The target is a metallophosphoesterase from Lachnoclostridium.

Target sequence: MTYFTADLHLGYKKILKFRKHFNDVQSMDSSIISLWNEKVRDKDEVYILGDLTHQSIDVNTTINYIEKLNGKKHLIIGNHDAHLITNPKFRHYFKSIDWMEMLKFNNNMLTLCHFPLVEWTDSHRNVGEGKSLHLYGHTHDSKTEGVYEFLKENYPYALNVGVDINHFEPVTLEECKRNNATFFKI

Starting binder, a 63-residue miniprotein: MGRKLTTEEFVELVAKGIKVILSQMKFMSKYGEKVLTPKEREKYLGDIINLIKQIEKILKEAQ

Every structure and outcome here is a computer prediction, with nothing measured in the lab.

The first variant makes the binder mutations R3→K, K16→L and Y31→T. R3 forms a backbone hydrogen bond to target R91, K16 lies against target W99 and salt-bridges to D98, and Y31 rests on target V118. Carrying these, the binder is predicted to be weaker, so the start remains the working design. The model cannot place the variant reliably. Leucine cannot make the salt bridge, which may contribute.

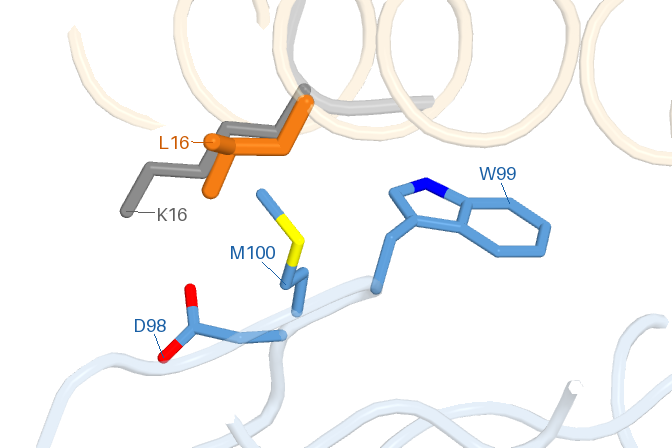
K16→L beside target D98, W99 and M100, with the old side chain gray, the new one orange and target residues blue. In every panel, a dashed line is a polar contact in that particular model; only those that persist from model to model count as bonds in the text.

Next come F10→Q and V35→I. F10, in the first helix, has no consistent contact, while V35, in the loop between helices, meets target G146 and F150. All told, this variant is predicted to bind more strongly, and it becomes the working design. Q10 grazes target T86, and I35 keeps valine's partners. The larger isoleucine may fill that spot better, though either mutation could be responsible.

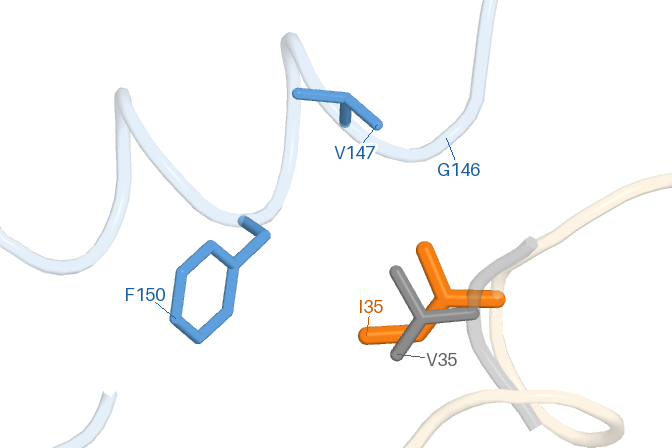
V35→I with target G146, V147 and F150.

L13→Q, I35→K and E61→R alter contacts with target W99, the G146/F150 patch and T86, respectively. The bottom line is poorer predicted binding, and the mutations are dropped. No dependable complex emerges. Putting polar side chains against aromatic surfaces at 13 and 35 is a plausible cost.

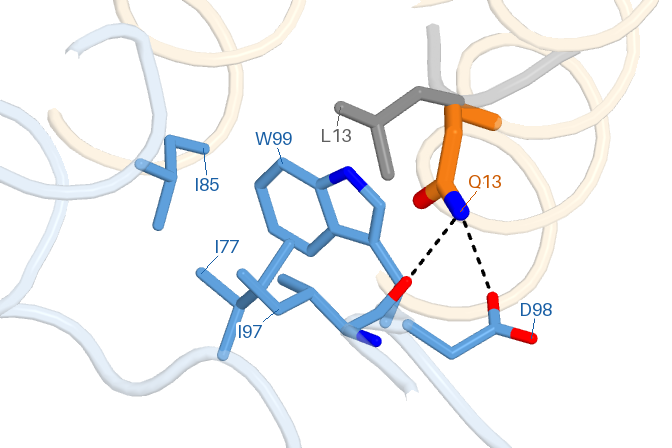
L13→Q among target I77, I85, I97, D98 and W99.

K19→R changes a residue with no lasting contact, and E61→K changes one that hydrogen-bonds to target T86. The computed call is worse, so neither stays. R19 still has no partner and K61 keeps the hydrogen bond, leaving the decline unexplained by contacts.

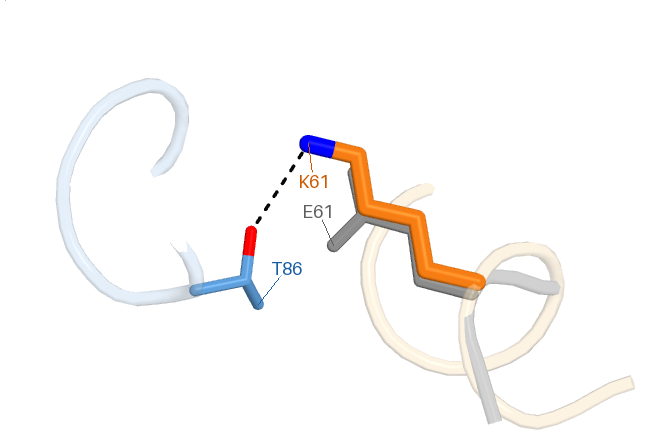
E61→K next to target T86.

L13→M and E40→M follow. L13 sits against target W99 and bonds to it through the backbone, while E40, in the second helix, skims target E145 and G146. Think of this pair as a large predicted upgrade, and the new working design. M13 keeps the backbone bond and reaches target I85, R91 and I97, while M40 only brushes E145. Flexible methionine may fit the site at 13 better, and removing an acid near E145 may ease repulsion. Their shares cannot be separated.

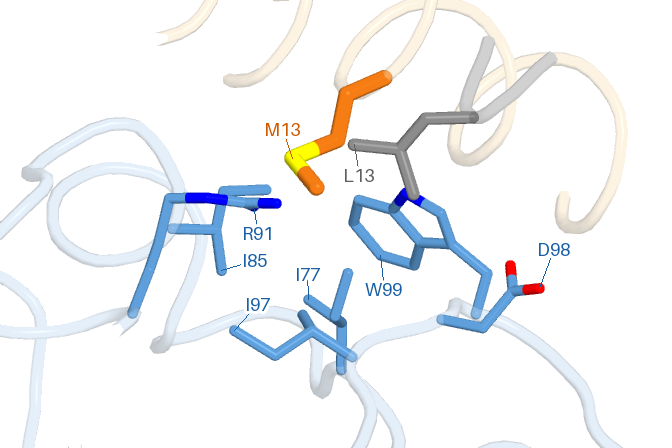
L13→M among target I77, I85, R91, I97, D98 and W99.

The next variant has M13→L, G17→L and I35→V. M13 has the contacts just described, G17 grazes target W99, and I35 now meets target V118, V147 and F150. With these changes the binder is probably weaker, and the working design stands. The binder shifts, both leucines settle against W99, and V35 touches G146 and V147. Losing methionine's reach or adding bulk at 17 could explain it.

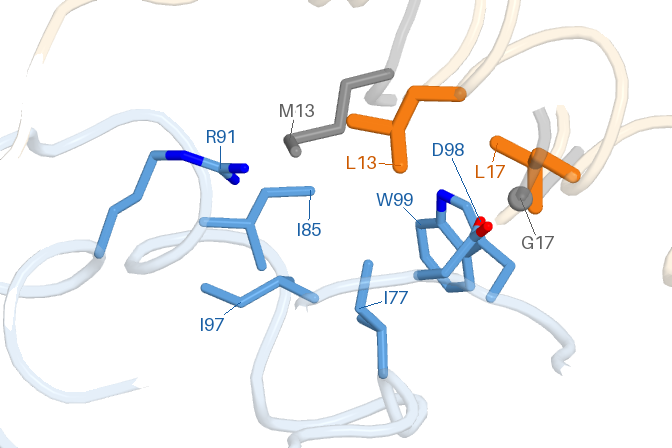
M13→L and G17→L near target I85, R91, I97 and W99.

Q24→R replaces a residue resting on target L117, and K34→Q one that skims target G146. Overall, the variant is predicted to bind much more weakly and is set aside. R24 moves to target F115 and P116, hydrogen-bonding to the latter's backbone, while Q34 stays peripheral. Salt bridges from binder K30 to target E119 and binder K43 to target E145 disappear, perhaps outweighing the new bond.

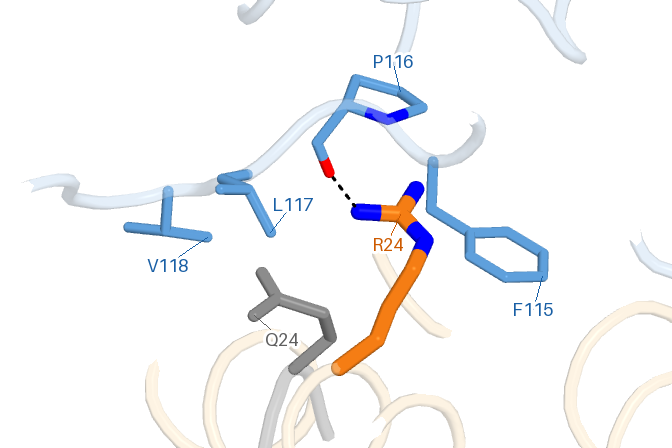
Q24→R with target F115, P116, L117 and V118.

L5→Y and Y44→M swap out residues lying against target R91 and F115, respectively. The upshot is far poorer predicted binding, so both are discarded. The model finds no convincing arrangement. Tyrosine may be too large at 5, or F115 may need the ring at 44.

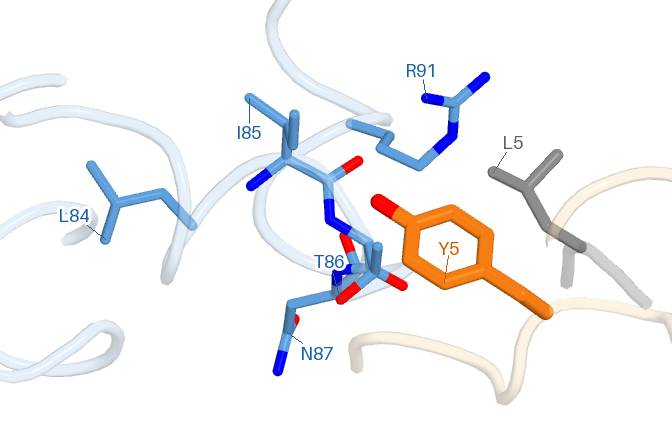
L5→Y, laid onto the earlier design's pose, near target I85, T86 and R91.

R3→S and Y31→W come next. R3 now just brushes target P88, and Y31 still rests on target V118. The predicted call is much worse, and the working design is unchanged. S3 makes a backbone bond to target R91 and W31 keeps V118, but the binder shifts, losing its I35 contact with target V147 and its K43 salt bridge. The bigger ring may be nudging it out of position.

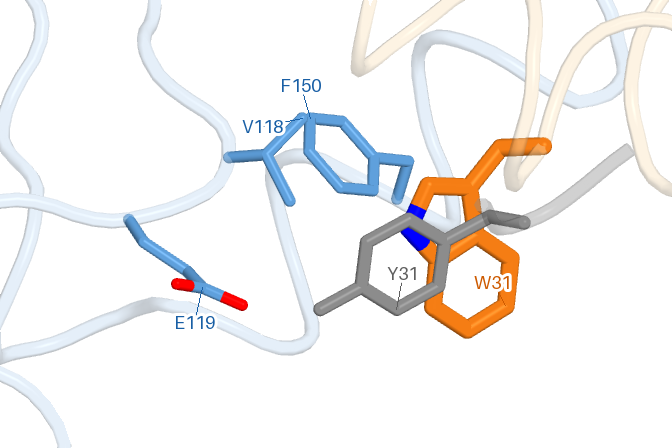
Y31→W beside target V118, E119 and F150.

G17→Q and Q24→Y enlarge first-helix residues that graze target W99 and contact target L117, respectively. Count this as a large predicted downgrade, not carried forward. No reliable placement is found. Both positions have now grown in separate weaker variants, which suggests limited room, though neither was changed alone.

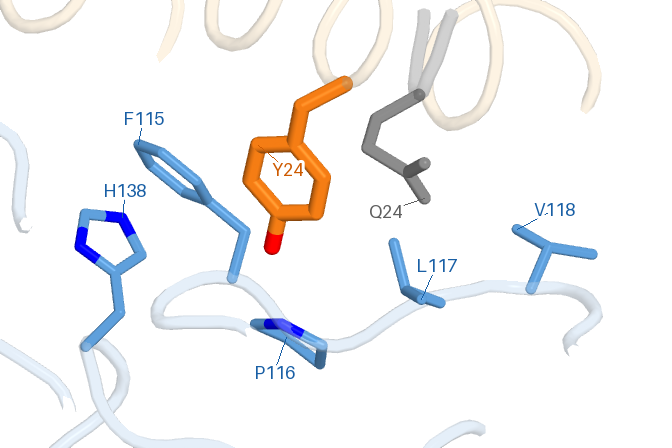
Q24→Y with target F115, P116, L117, V118 and H138.

Next are G2→S, F27→K and Y31→H. G2 lightly touches target P88, R91 and H92, F27 lies against target E119, and Y31 against target V118. Carrying these, the binder is predicted to be stronger, and it takes over as the working design. S2 nestles against P88 and R91 and hydrogen-bonds to the H92 backbone, while K27 and H31 keep their predecessors' partners. The firmer N-terminal contact may help, as may a positive charge beside E119, although no salt bridge appears there.

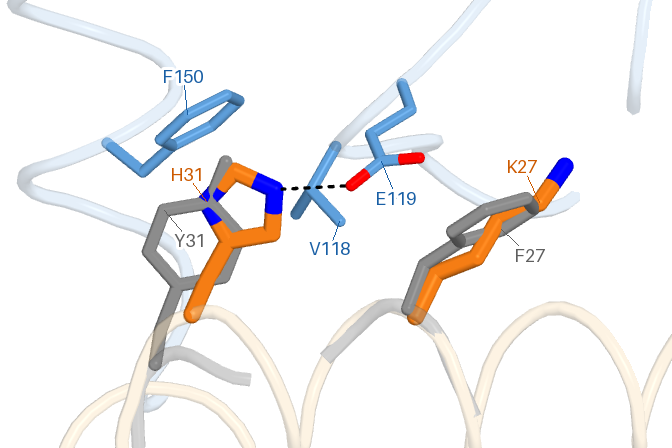
Y31→H and F27→K with target V118, E119 and F150.

Q10→M changes the residue against target T86, and L51→G the second-helix residue against target W99. All told, the variant is expected to bind far more weakly and is dropped. Its position on the target is uncertain. Glycine removes hydrophobic cover from W99 and tends to destabilize helices, making it a likely culprit.

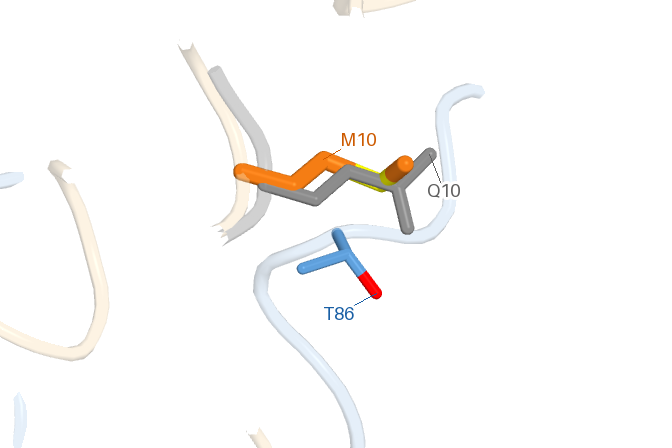
Q10→M next to target T86.

M1→Q, M13→W and K43→Y follow. M1 grazes target H92, M13 touches target I85 and bonds to W99, and K43 skims target H138 and E145. The bottom line is much poorer predicted binding, and none is kept. Q1 loses contact, Y43 only brushes H138, and binder I35 leaves target V147. W13 keeps the backbone bond and reaches target I77, R91, I97 and D98, so extra contacts are no guarantee. Its bulk or the lost charge at 43 may be the cost.

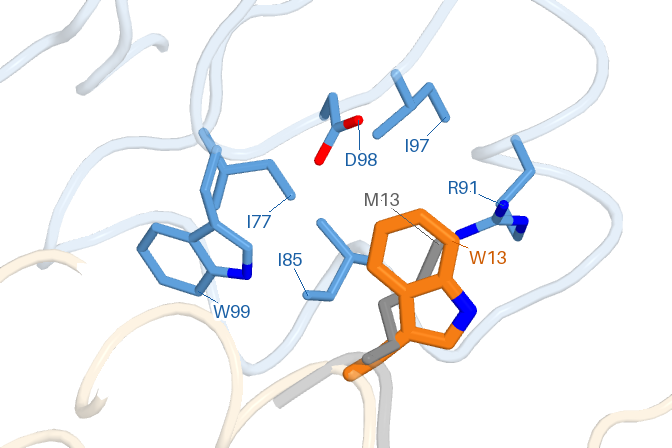
M13→W among target I77, I85, R91, I97, D98 and W99.

K43→F replaces that same lysine near target H138 and E145, while L51→M alters the contact with target W99. The computed call is far worse, so the working design stays. M51 still meets W99, but F43 has no stable partner, and binder M28 and I35 lose target V118 and V147, respectively. Both variants with a ring at 43 lose the V147 contact, hinting that lysine helps seat this end.

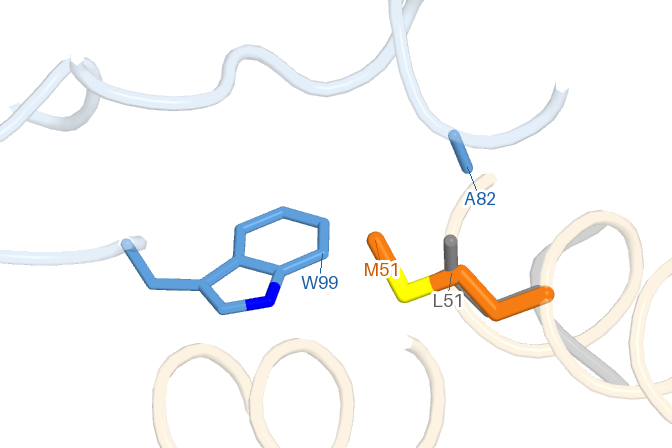
L51→M beside target A82 and W99.

Another variant combines R3→F, L51→M and Q54→L, at residues that brush target P88, rest on W99, and meet A82 and H83, respectively. Think of it as neutral for predicted binding, which leaves the working design in place. F3 lies against target R91 and H92 and bonds to R91 through its backbone, but binder S2 loses P88. M51 keeps W99, and L54 keeps only A82. Methionine seems tolerable at 51, pointing to K43→F as the previous variant's problem, unless gains here mask a cost.

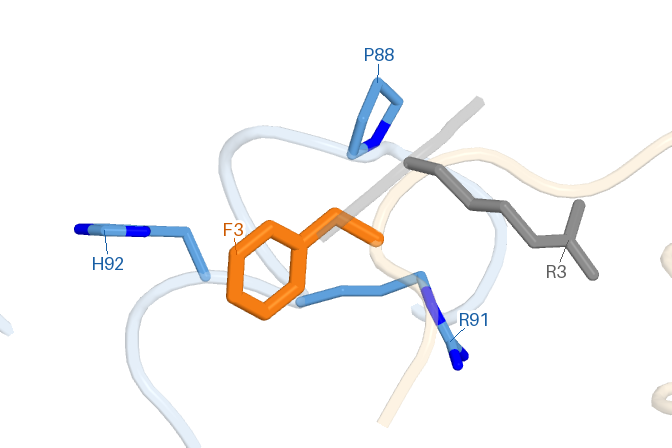
R3→F with target P88, R91 and H92.

Q10→Y, L51→Y and Q54→S change the residues facing target T86, W99 and the A82/H83 pair, respectively. With them the binder is predicted to be much weaker, and they are discarded. The model settles on no trustworthy complex. Tyrosine may crowd W99, but the other mutations could also matter.

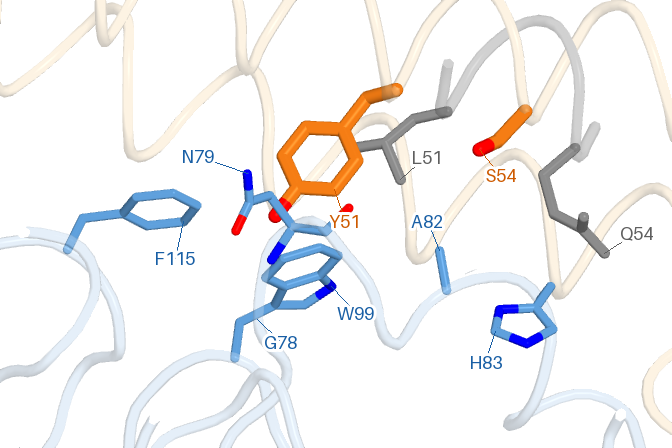
L51→Y and Q54→S near target N79, A82, H83, W99 and F115.

The best design overall is the one that introduced G2→S, F27→K and Y31→H, on top of F10→Q, V35→I, L13→M and E40→M. It has a confidently modelled interface and is predicted to bind far better than the start.

Final sequence: MSRKLTTEEQVEMVAKGIKVILSQMKKMSKHGEKILTPKMREKYLGDIINLIKQIEKILKEAQ

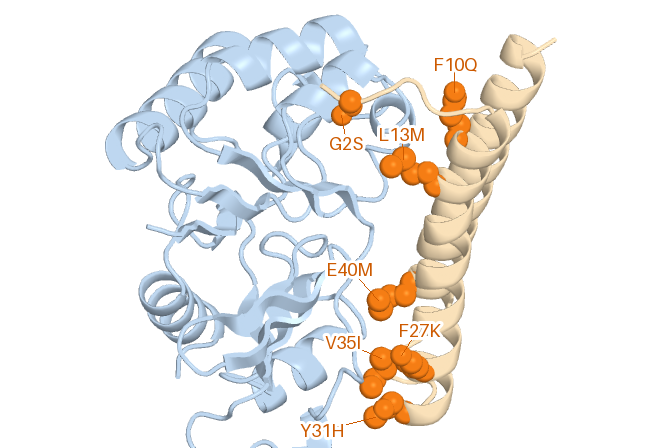
The final complex, with the target pale blue, the binder pale orange and side chains that differ from the start as orange spheres.

The predictions favor medium-sized hydrophobic side chains around target I85 and W99, namely methionine at binder position 13 and leucine at 51, with K16 alongside to pair with target D98. They also favor nonpolar cover farther along: binder I21 and Y44 on target F115, M28 and H31 on V118, M40 on V147, and I35 on V147 and F150. Polar residues suit the edges, with binder S2 by target H92, Q10 by T86, Q24 by L117, K27 by E119 and D47 bonding to N79.

Because mutations always came in groups, the warnings are tentative. The predictions disfavor added bulk at binder positions 17 and 24, tryptophan at 13 or 31, rings in place of K43, glycine or tyrosine at 51, and polar replacements at 13 and 35.